Student: The target is a PH domain-containing protein from Actinomyces, and the binder is an antibody Fv.

Target: MFGRKKERPISFFFSAKDGALHLYPDRLEKKGGGSVETLPLSQLEGVRLEDGEELSSRVTMTRLVTLGVFALAAKKKTGGEKFLTIESPDIFWTIEVPRKNIGAAQRFIGDIEQQRRRL

Starting design: VH: EVQLVESGAEVKKPGSSVKVSCKASGGTFSISAFSWVRQAPGQGLEWMGRINLLFGTTRYAQKFQGRVTITADESTSTAYMELSSLRSEDTAVYYCARTEFTNPASSMQYWGQGTTVTVSS VL: QSALTQPASVSGSLGQSVTISCTGTSSVDIRYNYVSWYQQHPGKAPNLMIYDTKRASGVSNRFSGSKSGNTASLTISGLQAEDEADYYCSSRDNSADVVFGGGTKLTVL

In silico complex, binder last:
């Protein structure tokens, strides 16, 4: 196995709570705890950076609580954090983005959209 | 725990429509998706479409676009599939299948018992 | 025809192992798509066995899934009479529509 080059991601976003997102030319990978989940870019239906209010208006608060994104009844984060949401027909990834990391999340979303256009 | 119970068998004439119901119990209806899959006698499985209740969106297989309508009623926890302009080749068993988005993604984890639809002249 | 290619039939004796293949076509590239496997006994609904390479809840460890390149495989070890059924692989095509293979009839001798 020595000498074999591993595929390198085009871009990444790290979350201490939720693991790492890696962007490859044709897919996203979510890595954490020794496992990898894969989302083909051809199946990507949405990638967004939204605050709790925006997310709850789109998905409803009831569904978000059921999915475990929010604790019951508006334990919304204060201090400007957002949620990076990534959607396909079978996947709904929600990643908390602290205020200090919003710029990195925006750049990552831009990188995803650029690759999506090349498909 | 999760159960899907479909409506009873139907005999239909060519050119008519059929609407099959799928009553869900267990799990959380509002964060599920419901697919419809049919199987003609002696043939394989064929996906027709799905309704994604998490986002309120619907997707139809290209073959059925324009003839199939998939809906859901959250108050009764029931999904529906209506197929119009029936032909003899639409004779099949029609299954509903449920995907829950909590974990893991992608697969049709729960299936109804199937509804036999016979189209004959 | 079928968007995913499976052999029409396979057979094996009690206690042996068999492998059922599922190969992507020009319209279905399974290298980076999840592949699911369903078991169907006559007159019954399909039952999810494998999604990607993981067993569904409650499925015997005699069933395992793997994928190499554009080919996925379902392996059933320690064959039992009740394993006699039809087996379907499933994935998504390039338009993200769900597709099934043509199915494989497993006969247990």
């Amino acid at each position: 196995m020595f000498g074999r080059k591993k595929e390198r991601p085009i871009s990444f976003f790290f979350s201490a709570k939720d693991g790492a997102l890696h962007l490859y030319p044709d897919r996203l990978e979510k890595k954490g705890g020794g496992s990898v989940e894969t989302l083909p870019l051809s199946q990507l239906e949405g990638v967004r950076l939204e605050d709790g209010e925006e997310l709850s208006s789109r998905v409803t608060m009831t569904r978000l609580v059921t999915l475990g994104v929010f604790a019951l009844a508006a334990k919304k984060k204060t201090g400007g954090e957002k949620f990076l949401t990534i959607e396909s027909p079978d996947i709904f990834w929600t990643i908390e983005v602290p205020r200090k990391n919003i710029g990195a999340a925006q750049r990552f979303i831009g990188d995803i959209e650029q690759q999506r256009r090349r498909l | 725990e999760v159960q899907l119970v479909e409506s009873g068998a139907e005999v239909k004439k060519p050119g008519s429509s059929v609407k099959v119901s799928c009553k869900a119990s267990g799990g959380t209806f509002s964060i599920s998706a419901f697919s419809w899959v049919r199987q003609a006698p002696g043939q394989g499985l064929e996906w027709m479409g799905r309704i994604n209740l998490l986002f309120g969106t619907t997707r139809y297989a290209q073959k059925f676009q324009g003839r199939v309508t998939i809906t859901a009623d959250e108050s009764t926890s029931t999904a529906y599939m209506e197929l119009s302009s029936l032909r003899s080749e639409d004779t099949a068993v029609y299954y509903c299948a449920r995907t829950e988005f909590t974990n893991p993604a992608s697969s049709m984890q729960y299936w109804g018992q199937g509804t036999t639809v016979t189209v004959s002249s | 025809q079928s968007a995913l290619t499976q052999p029409a039939s396979v057979s094996g004796s009690l206690g042996q192992s068999v492998t059922i293949s599922c190969t992507g076509t020009s319209s279905v590239d399974i290298r980076y798509n999840y592949v699911s496997w369903y078991q169907q006994h006559p007159g019954k609904a399909p039952n999810l066995m494998i999604y990607d390479t993981k067993r569904a809840s409650g499925v015997s460890n005699r069933f395992s899934g793997s994928k190499s390149g554009n080919t996925a495989s379902l392996t059933i070890s320690g064959l039992q009479a009740e394993d006699e059924a039809d087996y379907y692989c499933s994935s998504r095509d390039n338009s993200a529509d769900v597709v099934f293979g043509g199915g494989t009839k497993l006969t247990v001798l």

Where do they meet?

Tutor: Every structure and binding effect here comes from a computer model, not from measurement. Numbering runs sequentially along each chain. Heavy CDR-H1 and CDR-H2 cover the target's helical Arg63, Thr66 and Leu67 and its nearby Val59 and Phe92. Both chains meet a target loop at Pro89 and Asp90, and light CDR-L1 reaches target Asp26, Arg27 and Thr38.

Student: What happens in the first trial, heavy I31S with light Y34F?

Tutor: The pair is predicted to bind worse. Heavy Ile31 rests against target Arg63, Thr66 and Leu67, and light Tyr34 against target Thr38. Serine offers less nonpolar surface and phenylalanine lacks the hydroxyl, but the variant cannot be placed reliably, and either loss could matter. The start remains the working design.

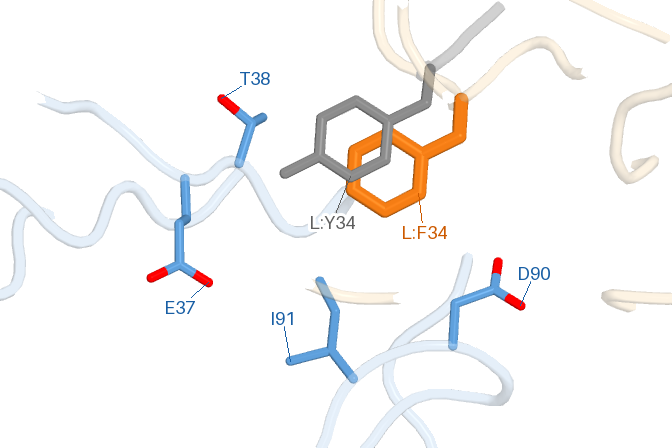
Light Y34F near target Glu37, Thr38, Asp90 and Ile91, with the old side chain gray, the new one orange and target residues blue. Only one of the repeated predictions is pictured each time, with dashes for its possible hydrogen bonds; the discussion ignores those that don't recur across predictions.

Student: How about heavy F101M with light R92S?

Tutor: Expect a much weaker binder. Heavy Phe101 in CDR-H3 lies on target Pro89 and Asp90, while light Arg92 in CDR-L3 touches target Gln43 and Pro89 and forms a salt bridge with Asp90. Removing both ring and charge plausibly loosens the hold on this loop, though the new contacts are uncertain.

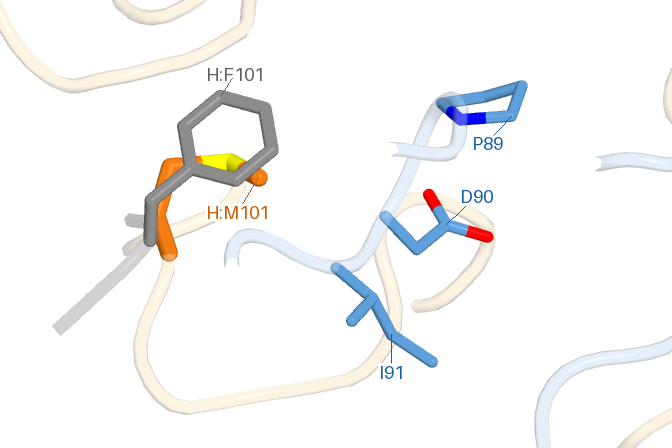
Heavy F101M, overlaid on the earlier pose, beside target Pro89, Asp90 and Ile91.

Student: And heavy F55I alone?

Tutor: It is predicted to be advantageous, and enters the working design. In CDR-H2, heavy Phe55 contacts target Val59, Glu87 and Phe92, whereas isoleucine keeps only Phe92. The position stays hydrophobic, but the contacts don't explain the gain.

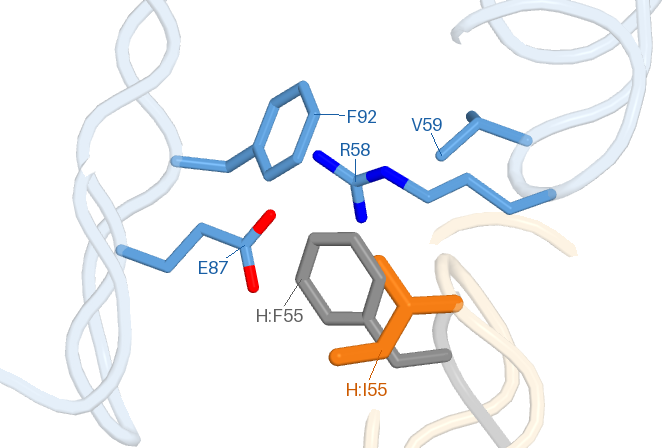
Heavy F55I among target Arg58, Val59, Glu87 and Phe92.

Student: What of heavy L53P and F101G with light Y34F?

Tutor: Together they are predicted to be very damaging. In the working design, heavy Leu53 makes a backbone hydrogen bond to target Arg63, heavy Phe101 covers target Pro89, Asp90 and Ile91, and light Tyr34 meets target Pro40. Proline may distort CDR-H2, and glycine removes the CDR-H3 ring entirely. No dependable arrangement emerges, and the blame cannot be divided.

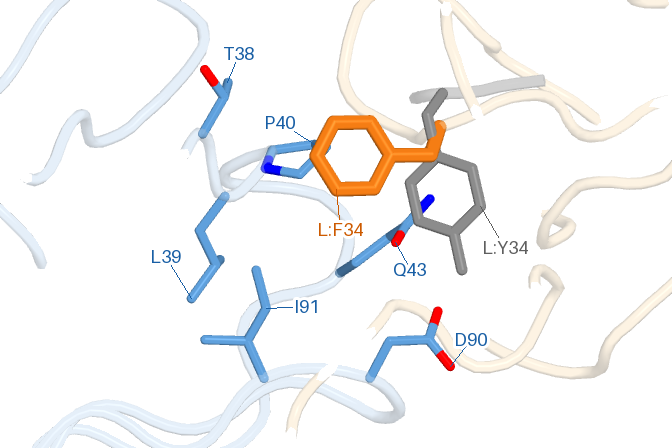
Light Y34F, overlaid on the earlier pose, near target Thr38, Pro40 and Gln43.

Student: What does heavy F101K do by itself?

Tutor: Predicted binding is far worse. A flexible, charged chain replaces the ring lying over target Pro89, Asp90 and Ile91, and the binder finds no convincing placement. Lysine might seem a partner for that aspartate, but the result suggests this spot prefers a broad nonpolar face.

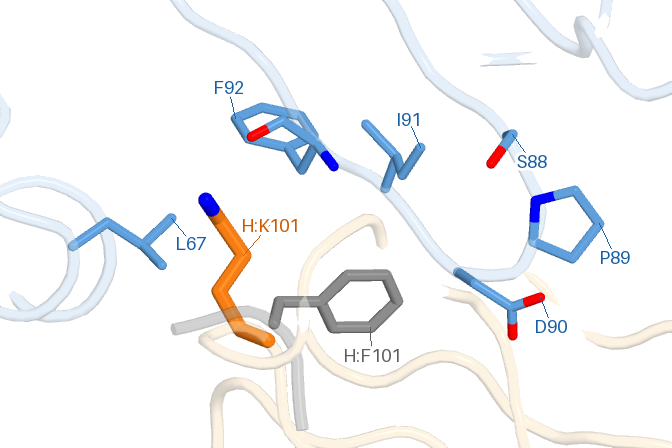
Heavy F101K, overlaid on the earlier pose, against target Pro89, Asp90, Ile91 and Phe92.

Student: How does heavy S107P with light D52L fare?

Tutor: This is expected to be a stronger binder, and both edits are kept. Heavy Ser107 in CDR-H3 only grazes target Asp90, while proline sits against it. Light Asp52 in CDR-L2 has no lasting contact, while leucine reaches target Thr38 and Pro40. Heavy Ala105 also gains a backbone hydrogen bond to target Glu37. Added nonpolar contact or a stiffer loop could be responsible, but neither edit is tested alone.

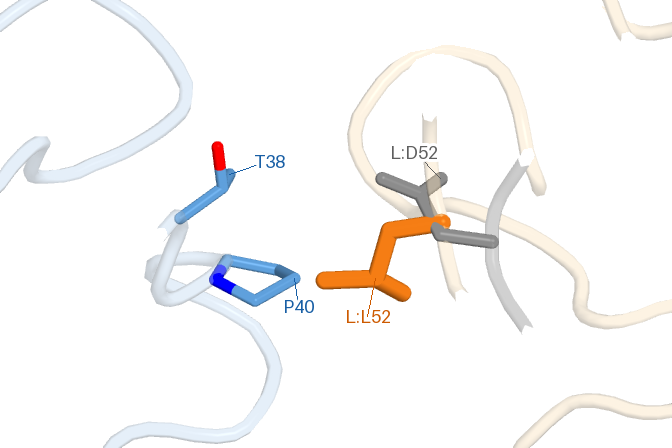
Light D52L beside target Thr38 and Pro40.

Student: What about heavy S30G and I55F with light Y32T?

Tutor: The combination is predicted to bind better and becomes the working design. Heavy Gly30 keeps the backbone hydrogen bond to target Arg63 but gives up serine's packing there. Heavy Phe55 regains target Val59 and Glu87 alongside Phe92. Light Thr32, like the tyrosine before it, makes a backbone hydrogen bond to target Ser42 and touches Leu119. Since isoleucine outranks phenylalanine in the earlier single edit, the restored ring cannot simply take the credit.

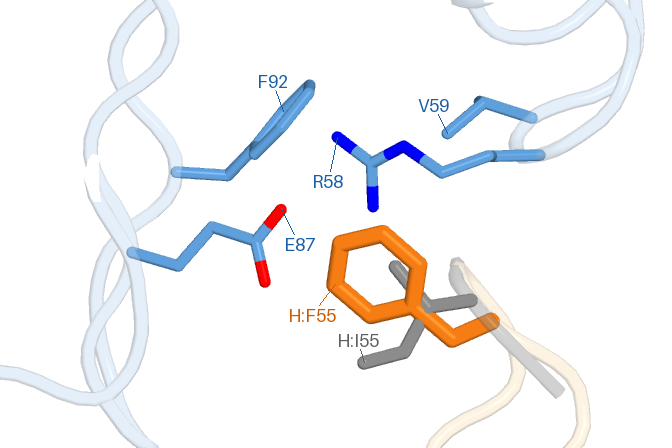
Heavy I55F among target Arg58, Val59, Glu87 and Phe92.

Student: And heavy L54E with heavy P104K?

Tutor: These are predicted to be severely damaging. Heavy Leu54 nestles among target Val59, Arg63 and Phe92, whereas heavy Pro104 merely brushes target Glu37. Burying glutamate in that largely hydrophobic patch is probably costly despite the arginine, although losing proline could also loosen CDR-H3. The variant's position is unresolved.

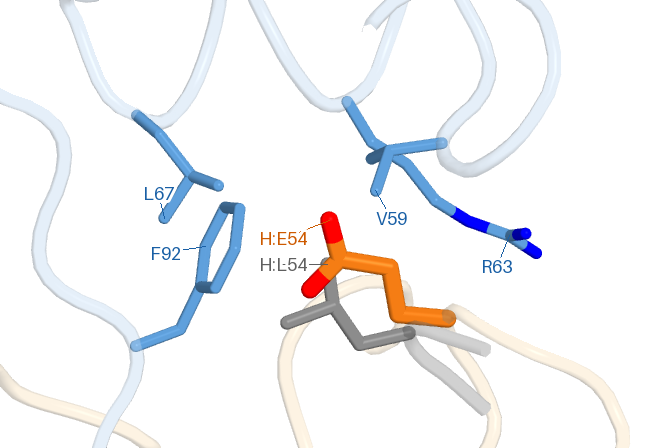
Heavy L54E, overlaid on the earlier pose, among target Val59, Arg63, Leu67 and Phe92.

Student: What follows from heavy G30S and I31S with light R92N?

Tutor: A far weaker binder is expected. Heavy Gly30 bonds to target Arg63, but so does serine in earlier designs. Likelier causes are shrinking heavy Ile31 against the target helix and removing the charge that pairs light Arg92 with target Asp90. That remains an inference, with no trustworthy structure for the variant.

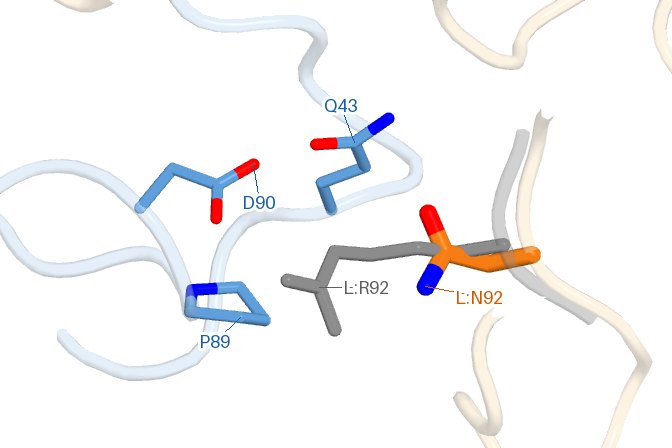
Light R92N, overlaid on the earlier pose, near target Gln43, Pro89 and Asp90.

Student: How about the framework edit light Y51H?

Tutor: It is predicted to bind much worse. Light Tyr51 only skims target Asp90 and Ile91, and histidine makes no consistent contact. Elsewhere, hydrogen bonds vanish from heavy Ala105 to target Glu37 and from light Tyr34 to target Asp26, and light Thr32 leaves target Leu119. The tyrosine may therefore brace the surrounding loops.

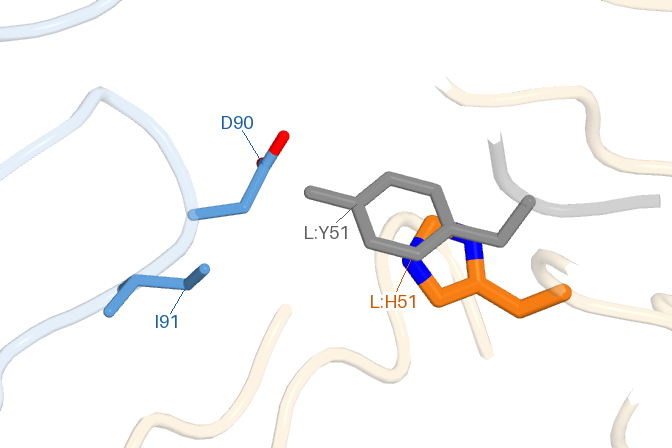
Light Y51H beside target Asp90 and Ile91.

Student: And heavy F55H with light Y51D?

Tutor: The prediction is again strongly damaging. Histidine puts a more polar ring where heavy Phe55 meets target Val59, Glu87 and Phe92. Aspartate removes light Tyr51's ring and may repel target Asp90. Either could hurt, and the modelled complex is too uncertain to show new contacts.

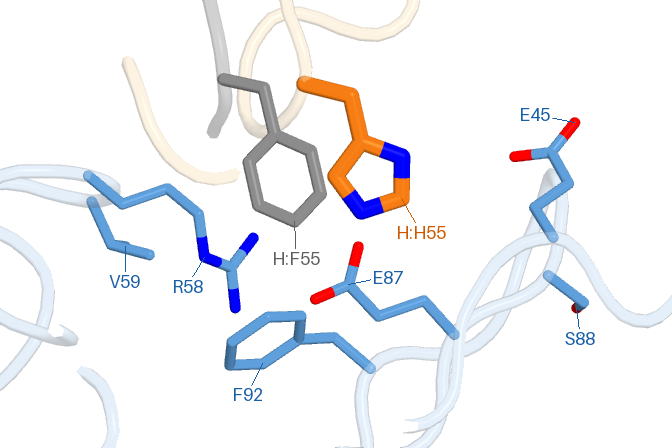
Heavy F55H near target Val59, Glu87 and Phe92.

Student: What does light A96S do?

Tutor: It is expected to give a weaker binder. Alanine and serine at this CDR-L3 position both make only glancing contact with target Glu45, so the contacts offer no explanation.

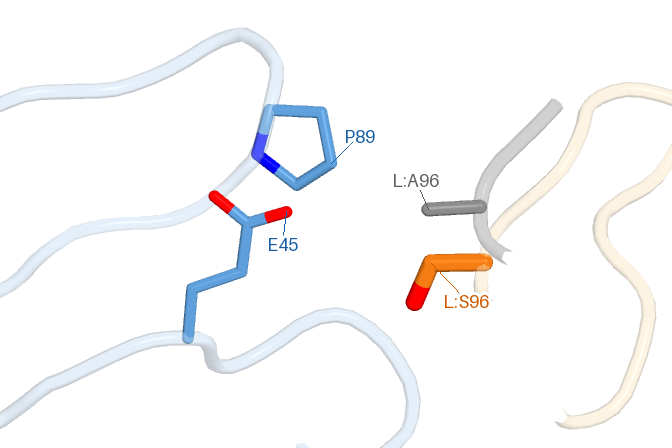
Light A96S near target Glu45 and Pro89.

Student: What of heavy G30S with light Y34F and R92L?

Tutor: Binding is predicted to be far worse. Heavy Gly30 holds target Arg63 through a backbone bond that serine can also make. Light Tyr34 now hydrogen-bonds to target Asp26 and lies against Asp26, Arg27 and Pro40, so its hydroxyl may matter. Leucine cannot replace light Arg92's salt bridge to target Asp90. Both polar losses are plausible causes, though the variant has no settled placement.

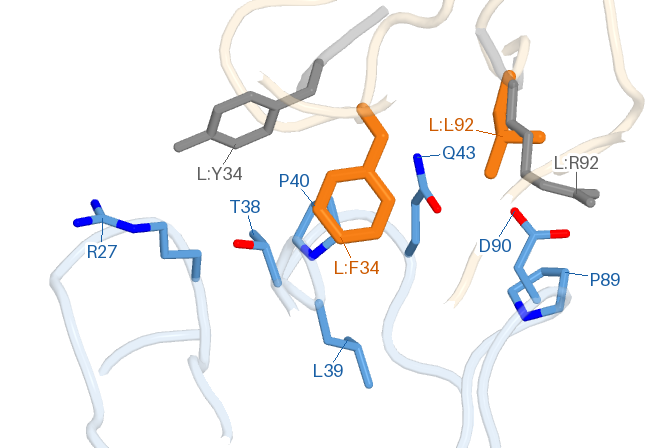
Light Y34F and R92L, overlaid on the earlier pose, near target Arg27, Pro40, Gln43, Pro89 and Asp90.

Student: How do heavy N52W, F55V and N103T fare?

Tutor: That variant is expected to be a much weaker binder. Heavy Asn52 scarcely reaches target Pro89, while tryptophan spreads across Pro89 through Phe92. Heavy Val55 retains only target Phe92, and heavy Thr103 loses asparagine's hydrogen bond to target Lys30.

The binder also shifts. Heavy Arg59 and light Ala96 gain contact with target Pro89, the latter with Gln43 too, but heavy Arg50, Phe101 and Ala105 lose contacts with target Pro89, Ile91 and Glu37, respectively. The bulky tryptophan may displace its neighbours, though no variant isolates it.

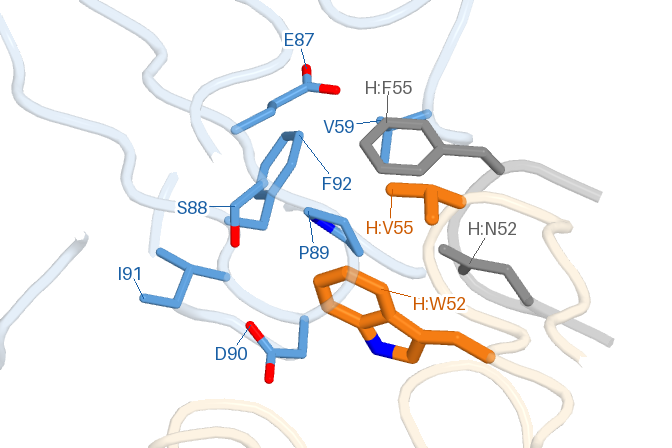
Heavy F55V and N52W near target Val59, Glu87, Pro89, Asp90, Ile91 and Phe92.

Student: Which design ranks highest overall?

Tutor: The working design carrying heavy S30G and S107P with light Y32T and D52L, heavy position 55 having returned to phenylalanine. It is predicted to bind far better than the start, with a confidently modelled interface.

Final design: VH: EVQLVESGAEVKKPGSSVKVSCKASGGTFGISAFSWVRQAPGQGLEWMGRINLLFGTTRYAQKFQGRVTITADESTSTAYMELSSLRSEDTAVYYCARTEFTNPASPMQYWGQGTTVTVSS VL: QSALTQPASVSGSLGQSVTISCTGTSSVDIRTNYVSWYQQHPGKAPNLMIYLTKRASGVSNRFSGSKSGNTASLTISGLQAEDEADYYCSSRDNSADVVFGGGTKLTVL

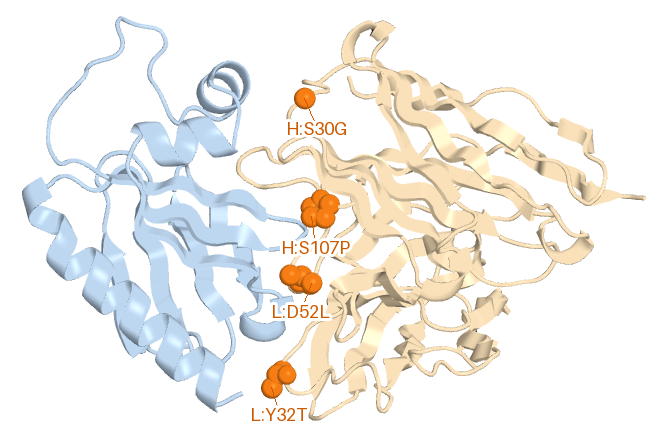
The whole final complex, with the target pale blue, the binder pale orange and side chains that differ from the start as orange spheres.

Student: So what does this target want from a binder?

Tutor: The predictions favor enclosing the target's Pro89 and Asp90 loop with a nonpolar ring at heavy 101 and a supporting tyrosine at light 51, both backed by single edits. Combined edits point to arginine at light 92 for the salt bridge, tyrosine at light 34 for target Asp26, and hydrophobic side chains at heavy 31 and 54 around target Arg63.

Proline at heavy 107 and leucine at light 52 are favored as a pair, and heavy 55 accommodates isoleucine or phenylalanine against target Phe92. The predictions argue against lysine at heavy 101, histidine at light 51 and serine at light 96, and, less directly, against charge at heavy 54 or great bulk at heavy 52.